# Minibinder mutants against a Selenomonadaceae metal-binding protein

Target, a metal-binding protein from Selenomonadaceae: MYSVNYQKNFINIEEFKRKYQNQEKFLAYCKECPRYNNTWSCPPLAFDVNEYLDKYTYVYVVCAKITLDERIIHEADTPDKVKDIGWKILCEIKANLEESLRSMEQLVPESISLSSGGCNNCSICTRKDGIPCRLPDKMRYSMDAFGFDLTAITKDLFNIDIQWCKDSLPKYFTLIHGLLTKSNVKAELWNL

Starting binder and first template: NSSEKEKLSEEIIKIMKKLREMAESGEITEKEFLAAIAKILEEYPDFFFDIAKILIEYHKRKRQ

Modelled complex:
Amino acid sequence: MYSVNYQKNFINIEEFKRKYQNQEKFLAYCKECPRYNNTWSCPPLAFDVNEYLDKYTYVYVVCAKITLDERIIHEADTPDKVKDIGWKILCEIKANLEESLRSMEQLVPESISLSSGGCNNCSICTRKDGIPCRLPDKMRYSMDAFGFDLTAITKDLFNIDIQWCKDSLPKYFTLIHGLLTKSNVKAELWNL
Amino acid sequence: NSSEKEKLSEEIIKIMKKLREMAESGEITEKEFLAAIAKILEEYPDFFFDIAKILIEYHKRKRQ
Repeated sequence: MYSVNYQKNFINIEEFKRKYQNQEKFLAYCKECPRYNNTWSCPPLAFDVNEYLDKYTYVYVVCAKITLDERIIHEADTPDKVKDIGWKILCEIKANLEESLRSMEQLVPESISLSSGGCNNCSICTRKDGIPCRLPDKMRYSMDAFGFDLTAITKDLFNIDIQWCKDSLPKYFTLIHGLLTKSNVKAELWNL
Repeated sequence: NSSEKEKLSEEIIKIMKKLREMAESGEITEKEFLAAIAKILEEYPDFFFDIAKILIEYHKRKRQ
């Protein structure tokens, strides 16, 4: 069916913002998405993204490279199958990463994770009705909602070229998640 | 020194995998599992990403 390879990188938040963040550009893309103003994790956000990020010093970046078996690529021979199969695979891995990084938050004081995309914890988000999020402990903002260039991150930090679904399933998908931290867990605790 | 780090790394990863198995079987609770993993991270911070991989597999199996 598919296999997942996880890769990691580590970067200072100021360098991460300088190299990869363009809020105006990526907000323009978000405004075209049906989830804009309809999902609590998506723009418009009720706070200044950089004030949020300035609470932290480091980003631990996790890349999931999801390699699809040739059989499933061939089985997805219609646009509907490509969309449905691709969405199912991406949602499964995304949810697992979200849950795993929320567990990492419990291990690392004063940390918070960022997802690879908009929140999928509810079938219908309460934002559409102006009602507060039902699952505030599970909802996480995403790299792209904060204006980060996922294509550039994936290329620069992992040497992977993002492949887009067009008429068929690609050979692989990529998901980029992160954990924002105040301290360098590795450097502060393990510098020998 | 490099050989000692590799041997220690393998031993710590084995311990974490055993803890995961115990949590999966119900021998320990998830809270107990995460507490044990937190102690490992505190003593061995270089294992940050190894711990992330252990948690990824744990939650994957739990969802199935």

All structures and outcomes here are computed predictions, and no binding has been measured.

1. Q: What does L34P, in the binder's second helix, do? A: Predicted binding is reduced, so the template stays. Neither design docks reliably, so contacts cannot explain the difference. Proline lacks a backbone amide hydrogen and may disrupt the helix.

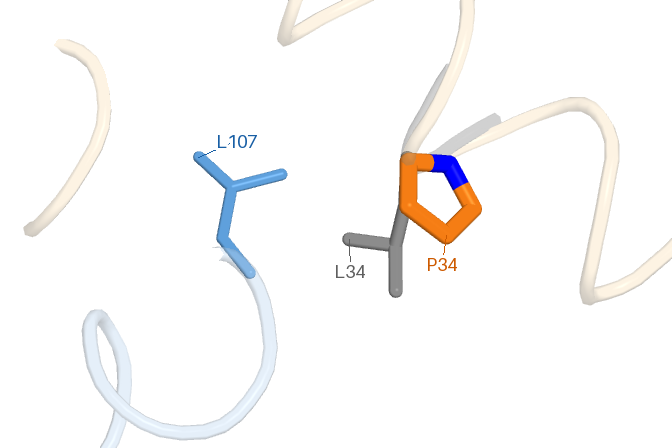
L34P near target L107, with the old binder laid onto the new pose (old side chain gray, new one orange, target residues blue). Only one of the repeated predictions is pictured each time, with dashes for its possible hydrogen bonds; the description keeps to bonds found in a majority of the models.

2. Q: How does F49W, in the binder's third helix, fare? A: The mutant is predicted to bind more tightly and becomes the template. The binder now takes up a defined position, with its W49 against target strand residues K8 and V62. The larger ring probably covers the valine and the hydrocarbon part of the lysine better than phenylalanine can.

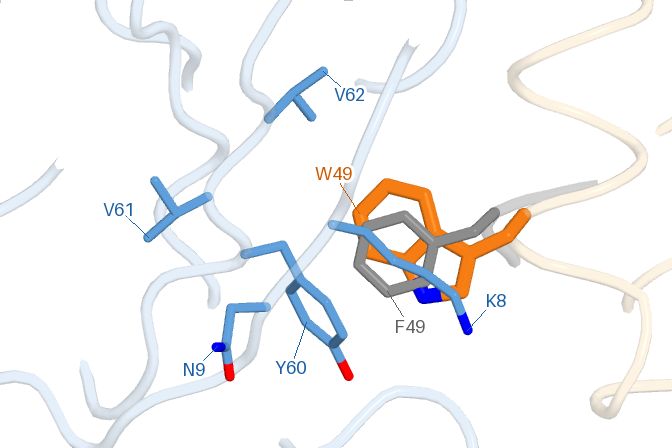
F49W with target K8, N9, Y60, V61 and V62.

3. Q: What follows from I56N, in the same helix? A: Predicted binding is greatly reduced, and the mutation is dropped. Binder I56 rests against target Y6 and L97 and makes a backbone hydrogen bond to target N96, whereas the mutant has no reliable placement. A polar amide probably suits this aromatic and aliphatic patch poorly.

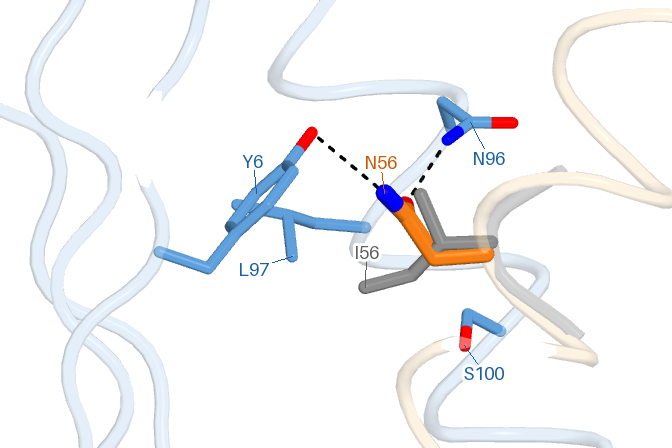
I56N with target Y6, N96, L97 and S100.

4. Q: What is the effect of L34R, in the second helix? A: This mutant is predicted to bind far more weakly, so leucine stays. Binder L34 touches target S103, but with arginine no clear binding mode emerges. A long, charged side chain may be hard to accommodate against this target helix.

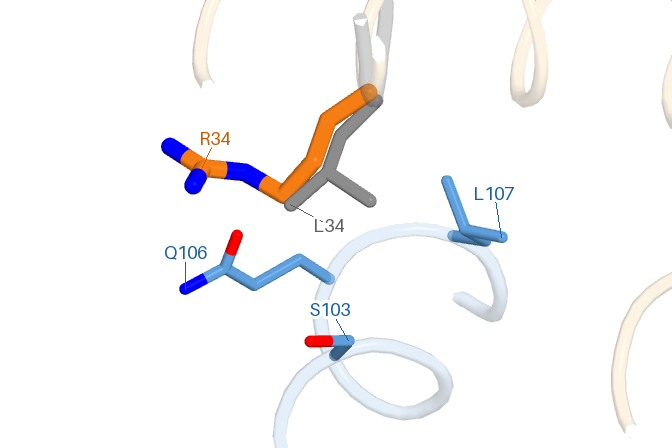
L34R with target S103, Q106 and L107.

5. Q: How does K60L, in the third helix, compare with the template? A: It is predicted to bind more weakly and is set aside. The backbone hydrogen bond to target N96 survives the swap. Elsewhere, binder F48 gains contact with target L179, while binder L34 loses target S103. These shifts do not clearly explain the decline.

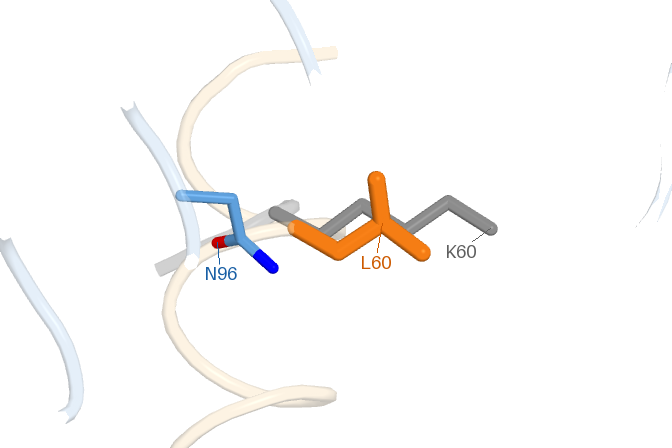
K60L with target N96.

6. Q: What happens with H59Q, in the third helix? A: Predicted binding is sharply reduced, and histidine is retained. Binder H59 lies against target E99 and S100, hydrogen bonding to the E99 backbone and to target S103. The mutant cannot be placed with confidence. Glutamine can also form hydrogen bonds, so the shape of the ring may matter.

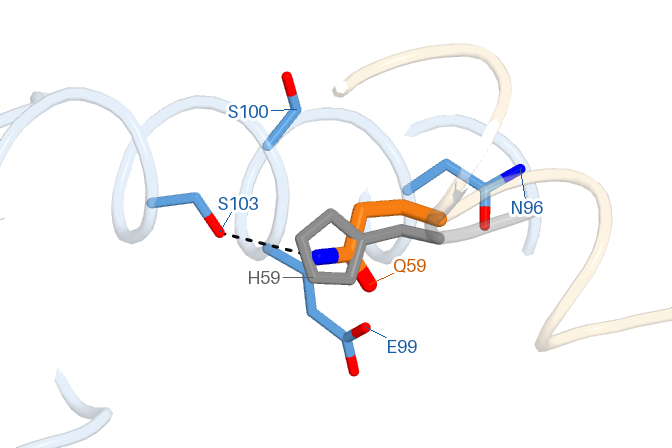
H59Q with target N96, E99, S100 and S103.

7. Q: What does W49I, in the third helix, do? A: The mutant is predicted to bind much more weakly, so tryptophan remains. The template's packing against target K8 and V62 gives way to an uncertain arrangement. Since phenylalanine also ranks below tryptophan, this site seems to need a broad ring, beyond simple hydrophobicity.

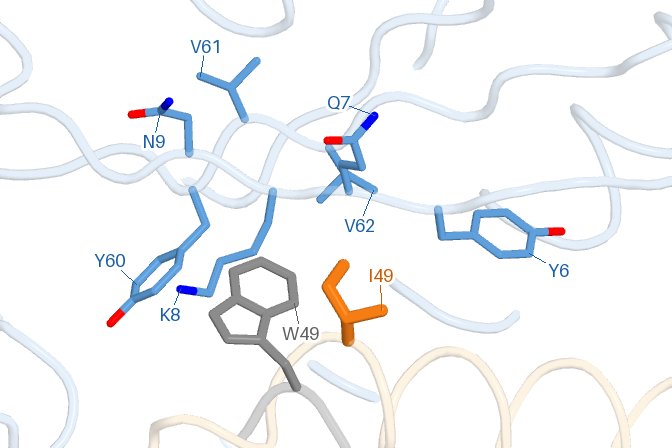
W49I with target residues including Y6, K8, Y60 and V62.

8. Q: How does H59F, in the third helix, fare? A: Predicted binding is greatly reduced, and the template stands. The mutant no longer docks convincingly. Phenylalanine supplies a flat ring but cannot reproduce histidine's hydrogen bonds to target S103 and the E99 backbone, which suggests that a ring alone is insufficient.

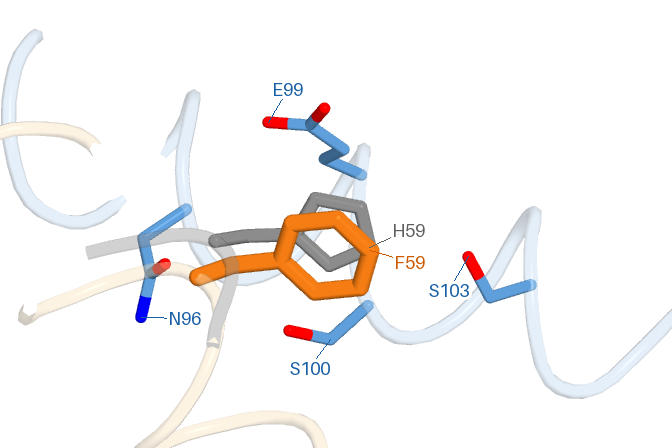
H59F with target N96, E99, S100 and S103.

9. Q: What follows from A52L, in the third helix? A: Predicted binding is greatly improved, making F49W/A52L the template. Alanine reaches only target M104, whereas leucine nestles among target V62, S100, L101 and M104. Binder L41, F48 and I51 also gain contacts with target L107, L179 and M104, respectively, although binder L34 loses target S103. Leucine probably fills a largely hydrophobic space between the target's strand and helix, helping its neighbors settle.

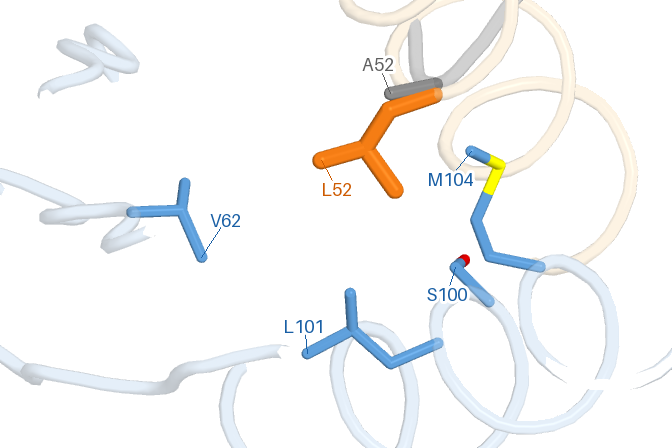
A52L with target V62, S100, L101 and M104.

10. Q: What is the effect of S9R, in the binder's first helix? A: The mutant is predicted to bind more weakly and is not carried forward. Neither serine nor arginine touches the target consistently, so the contacts leave this result unexplained.

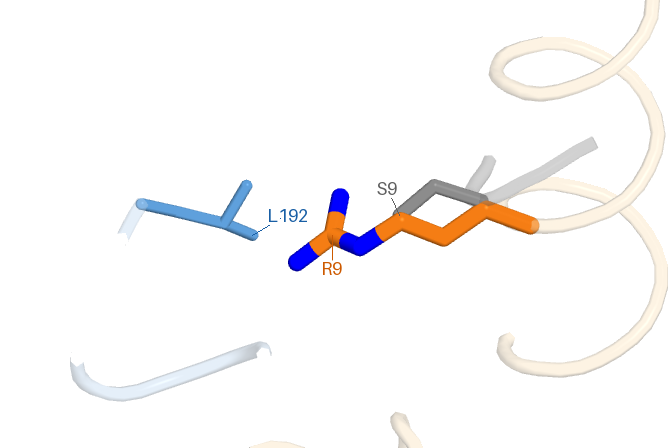
S9R with target L192.

11. Q: What happens with F47S, in the loop before the third helix? A: Predicted binding is essentially unchanged, and the template keeps phenylalanine. Neither residue has a lasting contact with the target, which may be why removing a large ring matters so little.

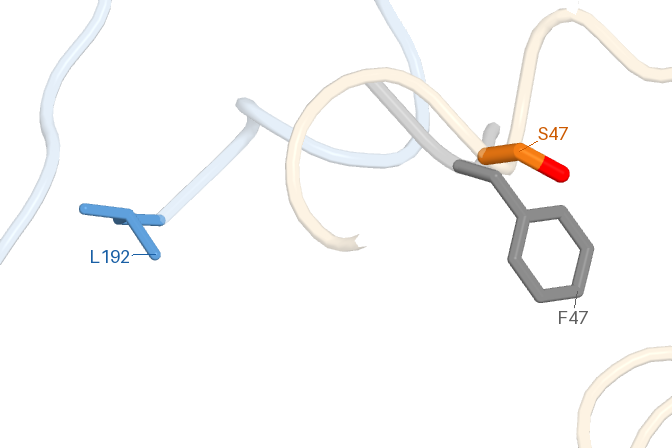
F47S with target L192.

12. Q: How does P45Y, in the same loop, compare? A: It is predicted to bind far more weakly and is discarded. Binder P45 only grazes target V185 and K186, yet the mutant lacks a dependable placement. Proline may hold the loop in shape, or tyrosine may crowd the target, but such light contacts cannot settle the cause.

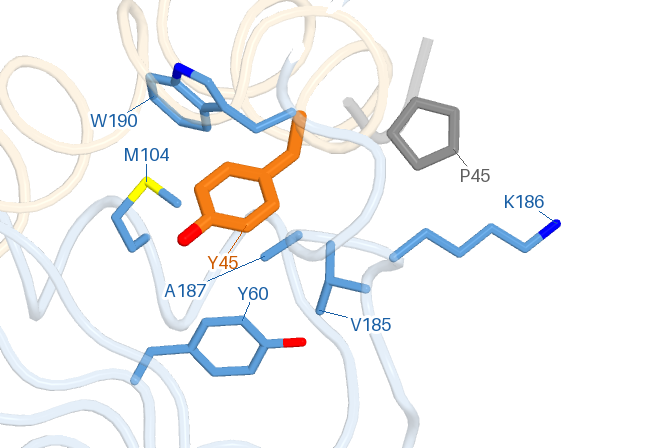
P45Y laid onto the template's pose, with target residues including Y60, M104, V185, K186 and W190.

13. Q: What does H59K, in the third helix, do? A: Predicted binding is reduced, so histidine stays. Like histidine, lysine lies against target E99 and S100 and hydrogen bonds to target S103. The contacts therefore do not explain the loss, though fixing a flexible chain in place may cost more than fixing a compact ring.

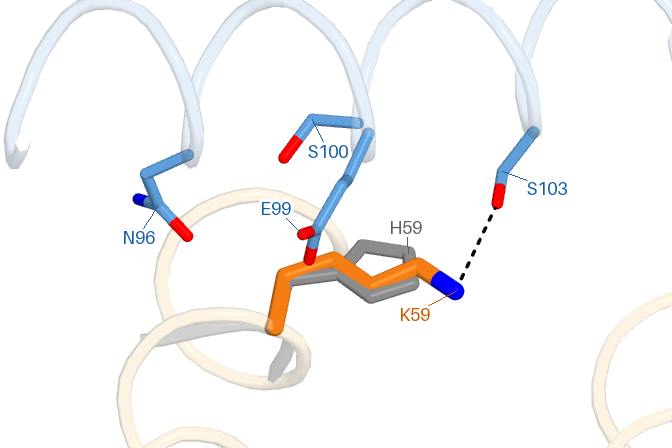
H59K with target N96, E99, S100 and S103.

14. Q: How does K53D, in the third helix, fare? A: The mutant is predicted to bind more tightly, and F49W/A52L/K53D becomes the template. Binder K53 has no persistent partner on the target, whereas D53 forms a salt bridge with target K8. Binder A38 also gains contact with target L107, and binder L41 with target V185. Replacing a like charge with an opposite one near the target's lysine plausibly accounts for the gain.

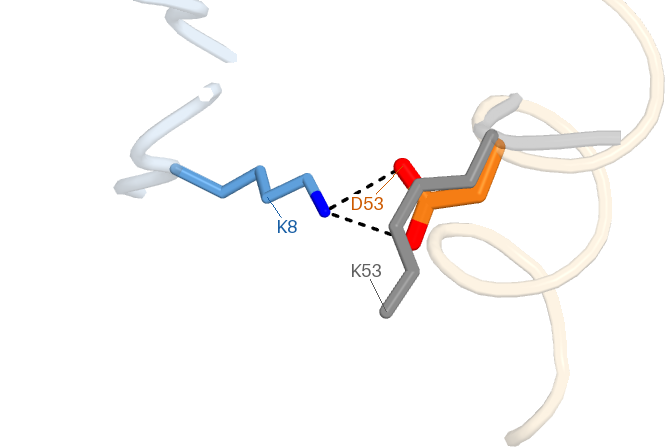
K53D with target K8.

15. Q: What follows from D46Q, in the loop before the third helix? A: Predicted binding is about the same, and the mutation is not adopted. Aspartate just brushes target K186, while glutamine leans on target loop residue W190. The new contact appears to bring no net benefit.

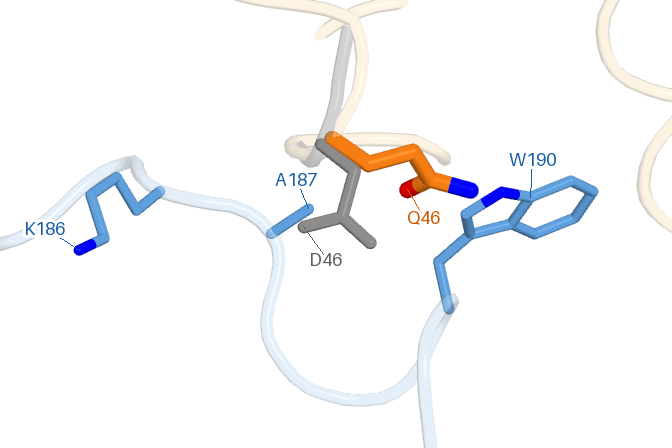
D46Q with target K186, A187 and W190.

16. Q: What is the effect of H59R, in the third helix? A: This mutant is predicted to bind much more weakly, leaving the template as it is. Arginine preserves the packing against target E99 and S100 and the hydrogen bond to target S103. However, binder I37 and A38 lose target L107, while binder F48 gains target V108. The bulkier side chain may shift the binder and loosen its second helix from the target.

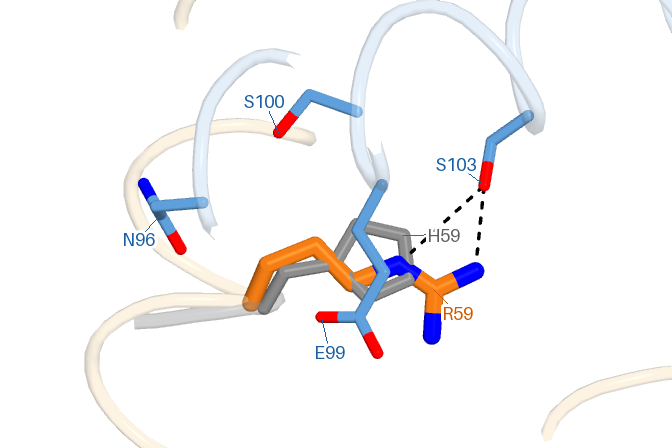
H59R with target N96, E99, S100 and S103.

The best design overall is F49W/A52L/K53D, with a confidently modelled interface and predicted binding greatly improved over the start: NSSEKEKLSEEIIKIMKKLREMAESGEITEKEFLAAIAKILEEYPDFFWDILDILIEYHKRKRQ

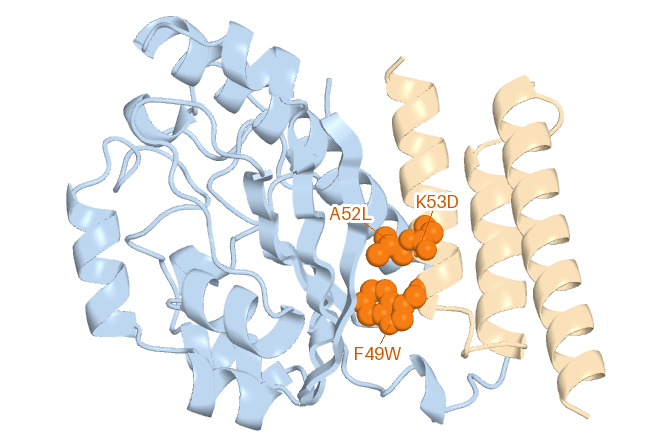
The final complex, with the target pale blue, the binder pale orange and the side chains of F49W/A52L/K53D as orange spheres.

The predictions favor an interface carried mainly by the binder's third helix. They prefer a broad tryptophan ring at binder position 49, against target K8, Y60 and V62, and leucine at 52, among target V62, S100, L101 and M104. Binder position 53 benefits from an acidic side chain facing target K8, while 56 favors hydrophobic isoleucine against target Y6 and L97. At binder position 59, histidine's compact, hydrogen-bonding ring outranks glutamine, phenylalanine, lysine and arginine.

Around this core in the final model, binder F48 meets target Y60, M104, L179 and V185. Binder I37, A38 and L41 cover target L107, and binder L34 again touches target S103. Of these supporting positions, only 34 is tested by mutation.

The predictions argue against smaller side chains at binder positions 49 and 52, lysine at 53, asparagine at 56, and proline or arginine at 34. They also disfavor P45Y, K60L and S9R, while F47S and D46Q make little difference.